# A nanobody on the helical face of a PIN-family toxin

The binder covers a largely helical face of a putative PIN-family toxin from Fastidiosibacteraceae, where aromatic and aliphatic side chains lie among polar residues and short loops. It is a 124-residue nanobody that reaches this surface mainly through its CDR2 and CDR3 loops.

Target sequence: MPIKTQQEPAEIMKVVLDTNVVYSALYSKNGASYKILTTILAQETVITCISVSLICEYEAVLKRQFDHYFIDQFLRSYIDCSEKILIAYRYRPTGCDDKDEMVLEAAINAPADYLITHNVKDFKGAKSFNLEVVTPQQFLNVLKEINHG

Starting binder: EVQLVESGGGLVQPGGSLRLSCAASGRTSSINGVGWYRQAPGKGRELVAGIVVKYDDPGYADSVKGRFTISRDNAKNTLYLQMNSLRPEDTAVYYCAFARYFFDLIRGDDADYWGQGTLVTVSS

Co-folded model of the target and the binder:
């Protein structure tokens, strides 16, 4: 095993975006959610993670508000740039609705470093899985600290 | 600083064809979304076709699927829209648009660069 320069600690950070963050990023370019999406696309050090169930949720929610052609293009590109997660740990005890459960399952099974959501309180159970749950603005602050190192 | 110049519009009979061109100049290296919009009189601007540049991945509005083809010539830095089987409802001013992020194309006014438009009239 080559140990050249301790390259592994600077590995790719894994994140899961709650559906409301993806929606907000597409709805307006003026908010933190848009900035997160564009910053992730510009950097090679952060990767989004997805599951089949999560992508199906994105499709259902986004196609209610946006042109189907555009959402098909967006989801194809999002999938191409994301790590695909096999769900091996499906059960969460109580408290999450079906939408939140799908997001949390993807984050746990990745495993993700961060779950990004506008509704942090909906994911209190994430603490038991060593998963940081943050708002889009809080994650922008995380990105700033990494870049300033 | 991207400048876009459309050409190829005109008057055509129903069932006819036109090919629109959009010549781009300036720095296009940061552009990842390109597309064609149209605006009929009294209506909002709508996306007709777009390409995700990174993947060369074209897509189409349902109203034009199967009749229109969007394509690029990277050597000429030019975007094309081949319009076949034209109908009177395709009458509009057609605009090309370039954006750093392809998903900015969805909001109609969010693309970073726009051409001046070229009129397509489909009439007997």
């Amino acid at each position: 095993m080559p140990i050249k320069t301790q390259q592994e600690p600077a590995e790719i950070m894994k994140v899961v975006l709650d559906t409301n963050v993806v929606y907000s990023a597409l709805y307006s370019k003026n908010g933190a959610s848009y900035k997160i999406l564009t910053t992730i696309l510009a950097q090679e050090t952060v990767i989004t993670c997805i599951s089949v169930s999560l992508i199906c949720e994105y499709e259902a929610v986004l196609k209610r508000q946006f042109d189907h052609y555009f959402i098909d293009q967006f989801l194809r590109s999002y999938i191409d740039c994301s790590e695909k997660i096999l769900i091996a740990y499906r059960y969460r005890p109580t408290g999450c609705d079906d939408k939140d459960e799908m997001v949390l399952e993807a984050a746990i099974n990745a495993p993700a470093d961060y779950l990004i959501t506008h509704n942090v309180k909906d994911f209190k159970g994430a603490k038991s899985f060593n998963l940081e749950v943050v708002t889009p603005q809080q994650f922008l602050n995380v990105l700033k600290e990494i870049n300033h190192g | 600083e991207v400048q876009l110049v459309e050409s190829g519009g005109g008057l055509v009979q129903p069932g006819g064809s036109l090919r629109l061109s959009c010549a781009a100049s300036g720095r296009t290296s940061s552009i990842n979304g390109v597309g064609w919009y149209r605006q009929a009189p009294g209506k909002g601007r709508e996306l007709v076709a777009g390409i995700v540049v990174k993947y060369d991945d074209p897509g189409y509005a349902d109203s034009v699927k199967g009749r229109f083809t969007i394509s690029r010539d990277n050597a000429k830095n030019t975007l094309y829209l081949q319009m076949n089987s034209l109908r009177p409802e395709d009458t509009a001013v057609y605009y090309c648009a370039f954006a750093r992020y392809f998903f900015d194309l969805i909001r109609g006014d969010d693309a970073d660069y726009w051409g001046q438009g070229t009129l397509v009239t489909v009439s007997s």

Numbering runs sequentially along each chain and follows no antibody scheme. All structures and all effects of mutation here are computed predictions, not measurements. Each candidate is made from the template, the best design so far, and compared with it. Mutations are always in the binder.

## The K29 loop and the Q73 helix

The first candidate is D110Y, in CDR3. D110 lies against target K29 and hydrogen-bonds to it through the backbone. When introduced into this binder, D110Y is predicted to improve binding. The tyrosine keeps those contacts, rests on target S28 and hydrogen-bonds to the backbone of Y27. Binder R107 also shifts its bond from the target's L26 backbone to Y27 and meets F66. Fuller coverage of the loop probably explains the gain, and this candidate becomes the template.

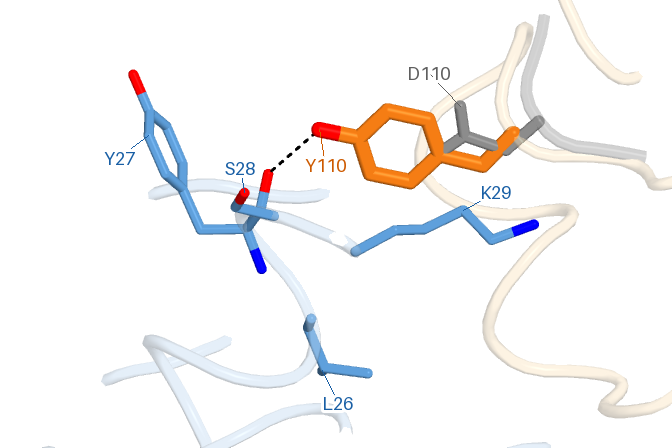
D110Y beside target L26, Y27, S28 and K29, with the old side chain gray, the new one orange and target residues blue. Dashes in these pictures mark polar contacts in a single prediction; only those that persist from model to model count as bonds in the text.

G59S alters a CDR2 glycine that only grazes target F70 and Q73. After G59S, the binder is expected to hold the target far more loosely than the template does. The serine presses on target Y69, F70 and Q73, while binder G50 loses its backbone hydrogen bond to Q73. Even a small side chain may crowd this close approach to the helix, so added contact need not mean a better fit.

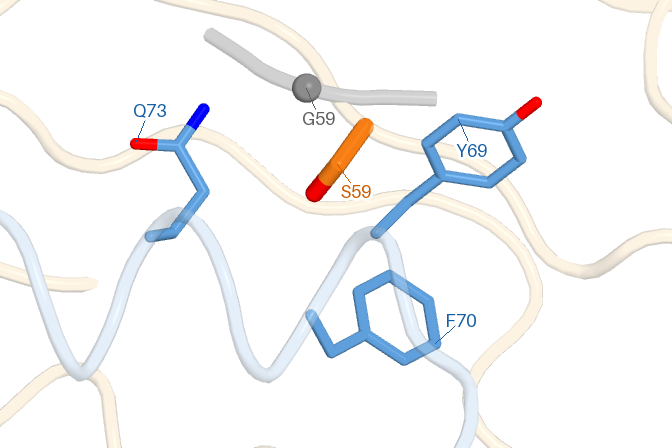
G59S with target Y69, F70 and Q73.

## The L41 patch and the CDR2 contacts

Y101R/D104V/Y110K changes three CDR3 residues. Y101 lies on target T38 and L41, D104 hydrogen-bonds to Y34, and Y110 covers the K29 loop. The binder with these mutations underperforms the template in the prediction. R101 reaches target L41 and A42, but V104 loses the bond to Y34, and K110 leaves the loop for Y34. These losses could outweigh the arginine's contacts, though no single mutation can be blamed.

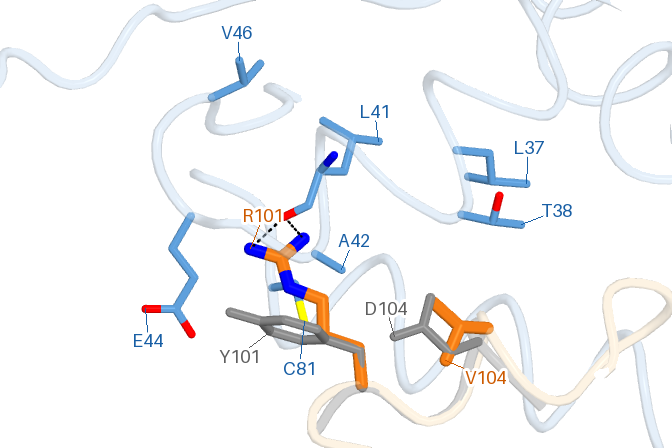
Y101R and D104V near target L37, T38, L41 and A42, with the old binder laid onto the new pose.

In I51L/D57Y/F103K, the original I51 only brushes target Q73, whereas D57 bonds to Q73 through its backbone and forms a salt bridge with R76. F103 sits among target L26, Y34, L37, T38, L41 and F74. The predicted verdict on binding is much worse, and no reliable pose emerges. Removing a salt bridge and placing a charge in a hydrophobic pocket are both plausible causes.

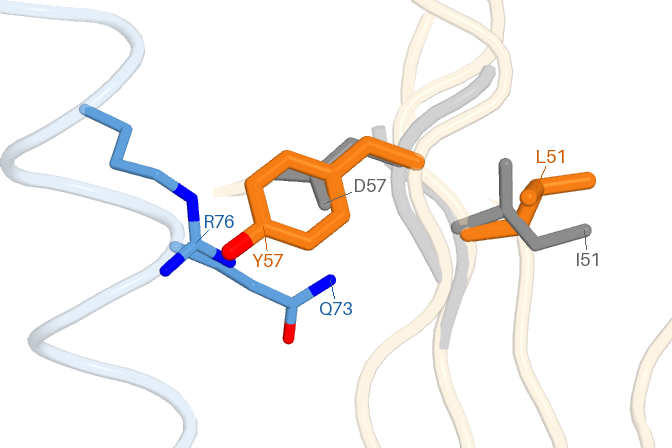
D57Y and I51L near target Q73 and R76, with the variant laid onto the earlier design's pose.

G50N/Y101F/F102Y replaces the glycine bonded to target Q73, the tyrosine on T38 and L41, and a phenylalanine resting on Q73. The model says the interface holds up about as well as before. N50 bonds to target Q73 and touches F70, F101 stays on T38, and Y102 meets F74 and S77, bonding to the F74 backbone. The changes may each be tolerated or may offset one another. The template is unchanged.

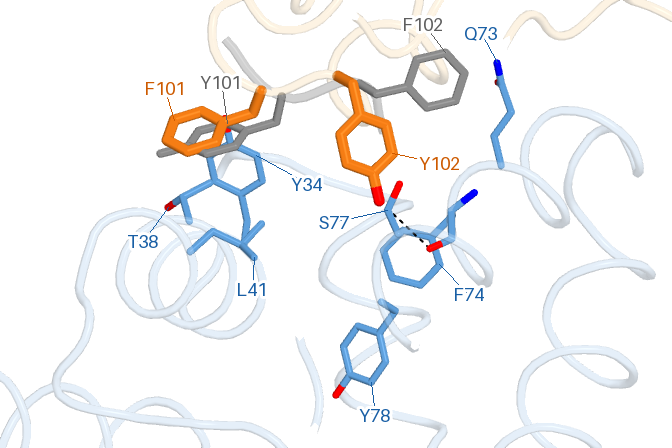
F102Y and Y101F with target T38, L41, Q73, F74 and S77.

Y55M/Y101R removes two tyrosines. Y55, in CDR2, lies on target S77 and D80 and hydrogen-bonds to D80, while Y101 covers T38 and L41. Introduced together, the mutations are predicted to impair binding severely, and the binder cannot be placed with confidence. Methionine cannot reproduce the bond to D80, and arginine may suit the L41 patch poorly, but their effects are not separable.

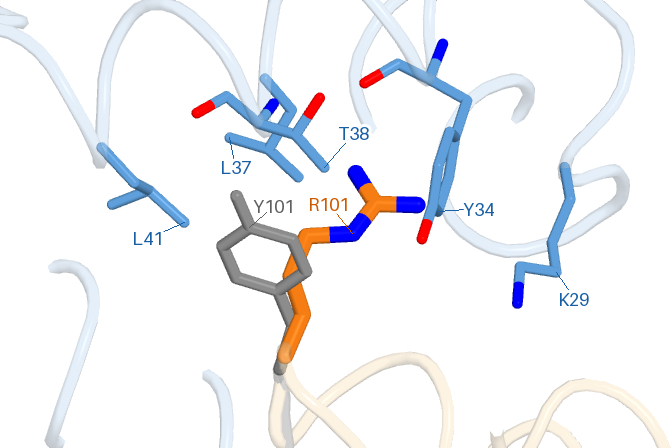
Y101R near target Y34, L37, T38 and L41, with the variant laid onto the earlier design's pose.

## The edge from L26 to K29

Y110E exchanges the ring that contacts target Y27, S28 and K29 for an acid. After Y110E, the modelled binder holds on more loosely than the template. Glutamate contacts only K29, and binder R107 returns to the target's L26 backbone and leaves F66. An acid beside a lysine looks attractive, yet no salt bridge appears. The loop seems to reward the ring's coverage more than an opposite charge.

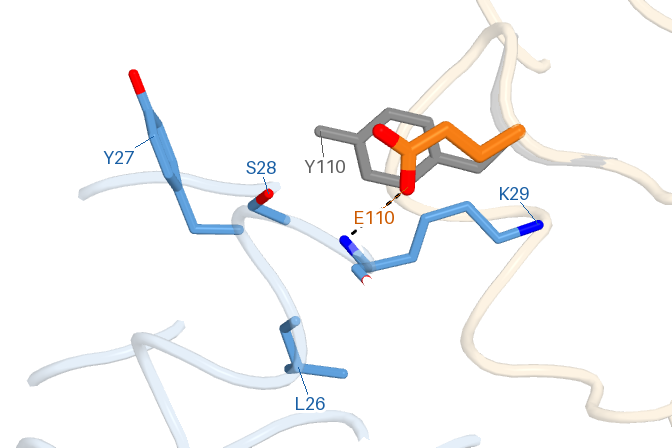
Y110E with target L26, Y27, S28 and K29.

P58T/Y101F/Y110D changes a CDR2 proline that skims target Q73, along with the tyrosines on the L41 patch and the K29 loop. The resulting binder is predicted to underperform the template. F101 keeps target T38 and L41, and T58 just reaches Y69, but D110 again touches only K29. Binder G50 and D57 also lose their backbone bonds to Q73. Reversing the earlier gain at 110 probably contributes, and losing the proline may disturb CDR2.

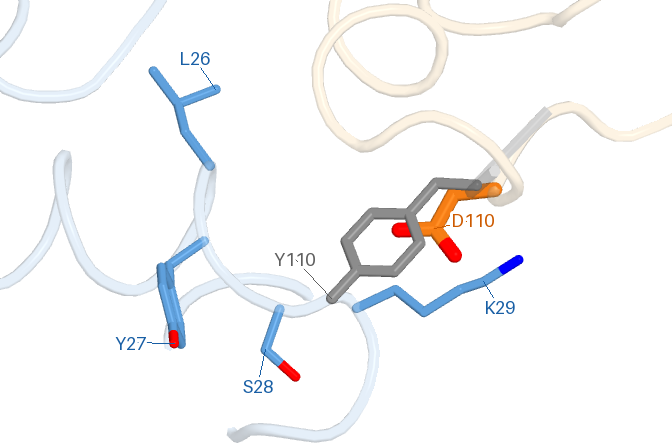
Y110D with target L26, Y27, S28 and K29.

D104L/R107V/Y110Q alters the aspartate bonded to target Y34, the arginine that touches L26, Y27 and F66, and the tyrosine on the loop. The computed verdict on binding is far worse. L104 touches target Y34 without a hydrogen bond, V107 retains only L26, and Q110 shifts to K29 and Y34. Both bonds to the Y27 backbone vanish, suggesting that this edge needs polar partners in the proper places.

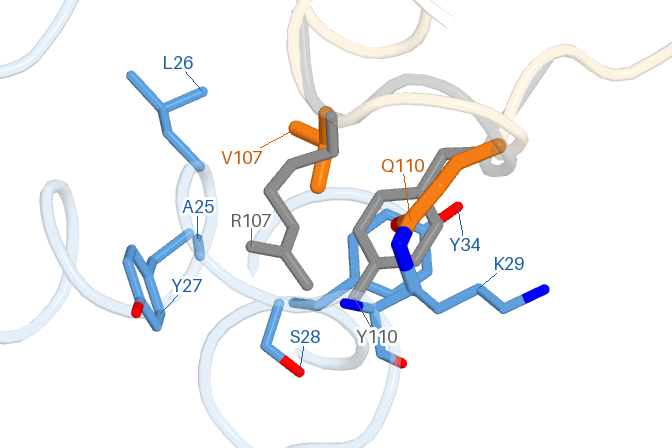
Y110Q and R107V near target L26, Y27, S28, K29 and Y34, with the old binder laid onto the new pose.

## The pocket between L26 and F74

G59A/F102I/F103Y changes the glycine close to target F70 and Q73, the ring on Q73, and the ring in the hydrophobic pocket. The model says the interface is greatly weakened, and it offers no dependable pose. Alanine may crowd the helix as serine seemed to, while a hydroxyl at 103 may be hard to bury. The isoleucine could also contribute.

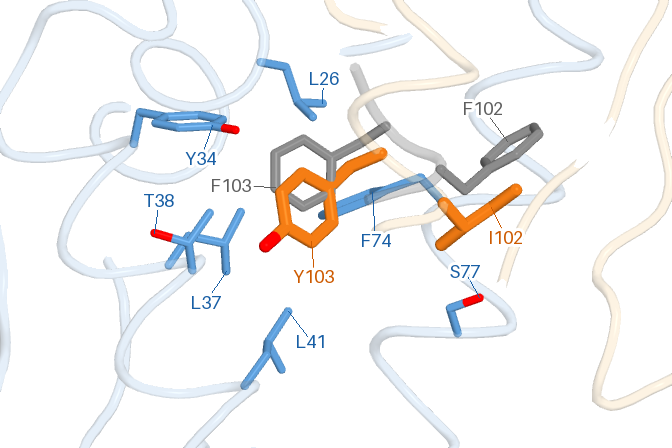
F103Y and F102I with target L26, Y34, L37, L41, F74 and S77.

F102I/D104E/R107L replaces the binder's contacts with target Q73, Y34 and the Y27 backbone, respectively. When introduced, these mutations sharply impair predicted binding and leave the pose uncertain. Leucine has no side-chain donor for Y27, glutamate may be too long for the Y34 bond, and isoleucine lacks a flat ring. Without a trustworthy structure, these remain possibilities.

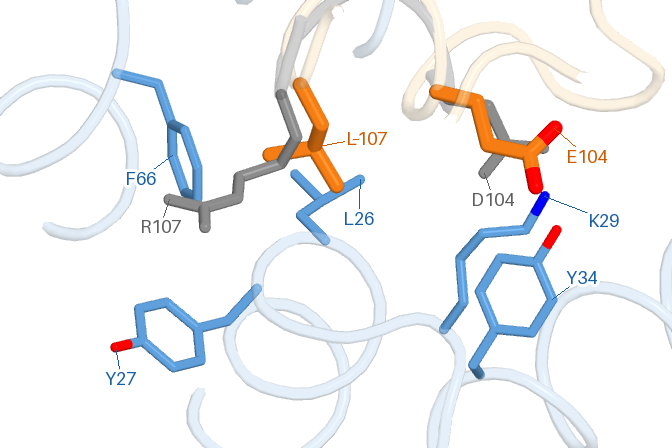
R107L and D104E near target L26, Y27, Y34 and F66, with the variant laid onto the earlier design's pose.

Y101F/F103I/R107Q alters the ring on target T38 and L41, the pocket residue, and the arginine bonded to Y27. After these mutations, the binder is predicted to hold on more tightly than the template. F101 preserves its contacts, I103 keeps all the pocket contacts except T38, and Q107 maintains the bond to the Y27 backbone. Evidently the pocket can accept an aliphatic residue, and the bond needs no charge. The contacts do not explain the gain itself, and all three mutations pass into the new template.

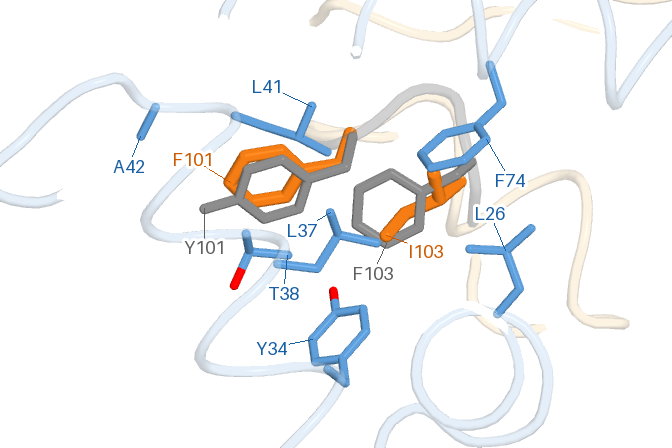
F103I and Y101F with target L26, Y34, L37, T38, L41 and F74.

F101V/Y110W shrinks the residue on target T38 and L41 and enlarges the one on S28 and K29. The binder with this pair falls short of the template in the model. W110 spreads over target L26 through K29 and Y34, but V101 scarcely reaches T38, and binder I103 loses L37 and L41. Uncovering the L41 patch may be the cost, although tryptophan is never tested alone.

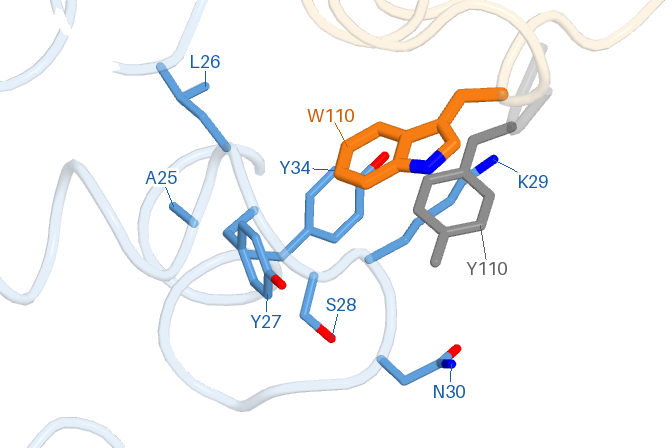
Y110W with target L26, Y27, S28, K29 and Y34.

## The Q73 to D80 stretch and the adjoining pocket

G50A/D57T/R100N changes two CDR2 residues whose backbones bond to target Q73, with D57 also pairing with R76. R100, in CDR3, lightly touches target A42 and E44. The predicted binding verdict is much worse. Both bonds to Q73 survive, but the R76 salt bridge is gone, N100 has no stable contact, and framework K65 loses a bond to target Y69. The salt bridge is a reasonable suspect. Bulk at 50 is less convincing, since asparagine fitted there in an earlier combination.

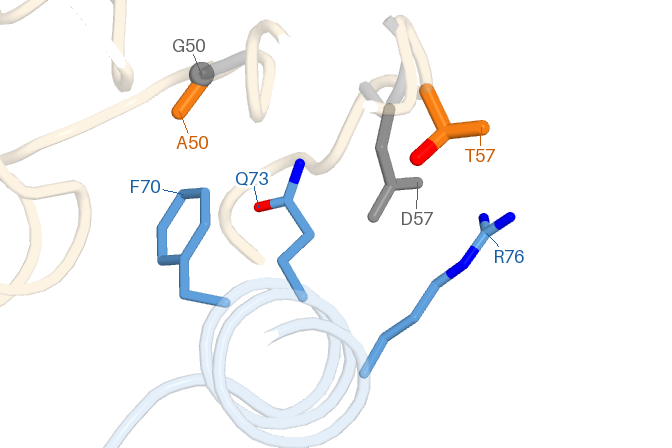
G50A and D57T with target F70, Q73 and R76.

G50A/F102L/I103S alters the glycine bonded to target Q73, the ring on F70 and Q73, and the isoleucine in the pocket. The model says this weakens the interface drastically, with no credible pose. A small polar serine would probably leave the pocket underfilled, though the other mutations may share the blame.

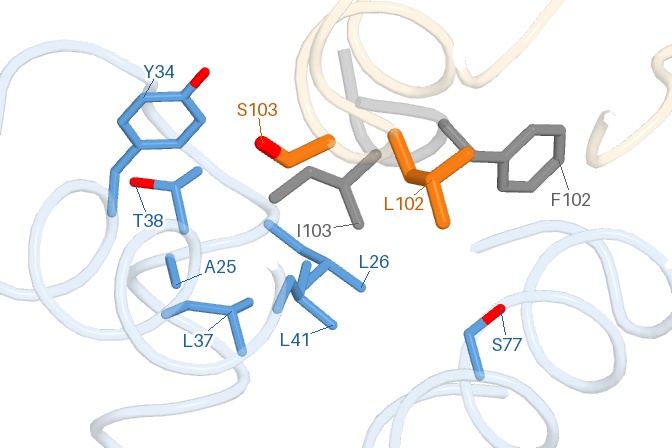
I103S and F102L near target L26, Y34, L37, L41 and S77, with the variant laid onto the earlier design's pose.

Y55R/I103L replaces the tyrosine on target S77 and D80 and the isoleucine among L26, Y34, L37, L41 and F74. When introduced into this binder, the pair is predicted to improve binding. R55 forms a salt bridge with target D80 and lies on S77 and R76, despite sharing the latter's charge. L103 keeps only L26, Y34 and F74. The salt bridge may account for the gain, but neither mutation is isolated. Both are carried forward.

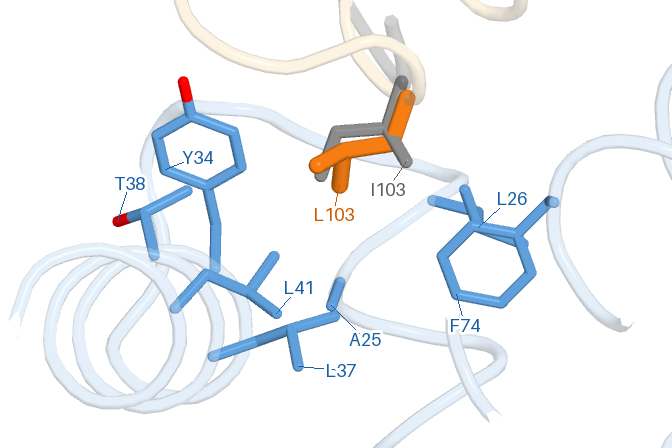
I103L with target L26, Y34, L37, L41 and F74.

## What this target wants

The best design carries Y55R/Y101F/F103L/R107Q/D110Y. Its modelled interface is confident, and its predicted binding is far better than that of the starting binder.

Final binder: EVQLVESGGGLVQPGGSLRLSCAASGRTSSINGVGWYRQAPGKGRELVAGIVVKRDDPGYADSVKGRFTISRDNAKNTLYLQMNSLRPEDTAVYYCAFARFFLDLIQGDYADYWGQGTLVTVSS

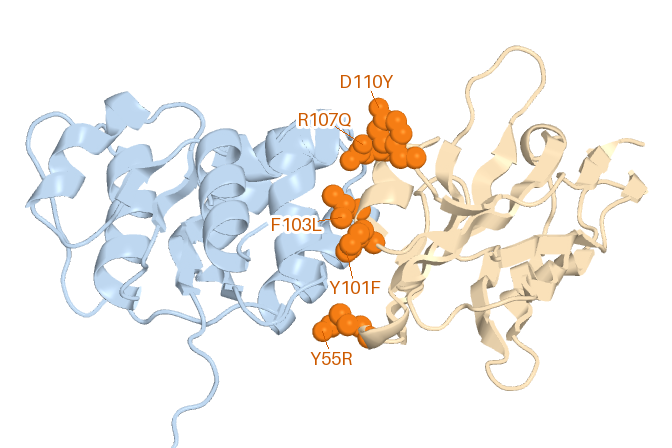
The final complex, with the target pale blue, the binder pale orange and side chains that differ from the start shown as orange spheres.

The predictions favor a hydrophobic CDR3 center: aromatic rings at 101 on target T38 and L41 and at 102 on Q73 and F74, with leucine, isoleucine or phenylalanine at 103 against L26, Y34 and F74. Binder I106, never varied, covers target F66, F70 and F74, and framework residues contact Y69 and F70.

Around this center, they favor D104 bonded to target Y34, glutamine or arginine at 107 bonded to the backbone around L26, and tyrosine at 110 on the K29 loop. In CDR2, they favor glycine at 59, D57 paired with target R76, and a residue at 55 that can bond to D80, with arginine in the best design.

The clearest things to avoid, each tested alone, are serine at 59 and an acid in place of Y110. Combined mutations also argue, less directly, against polar or charged residues at 103, losing the rings at 101 and 102, aliphatic residues at 104 and 107, and removing the acid at 57.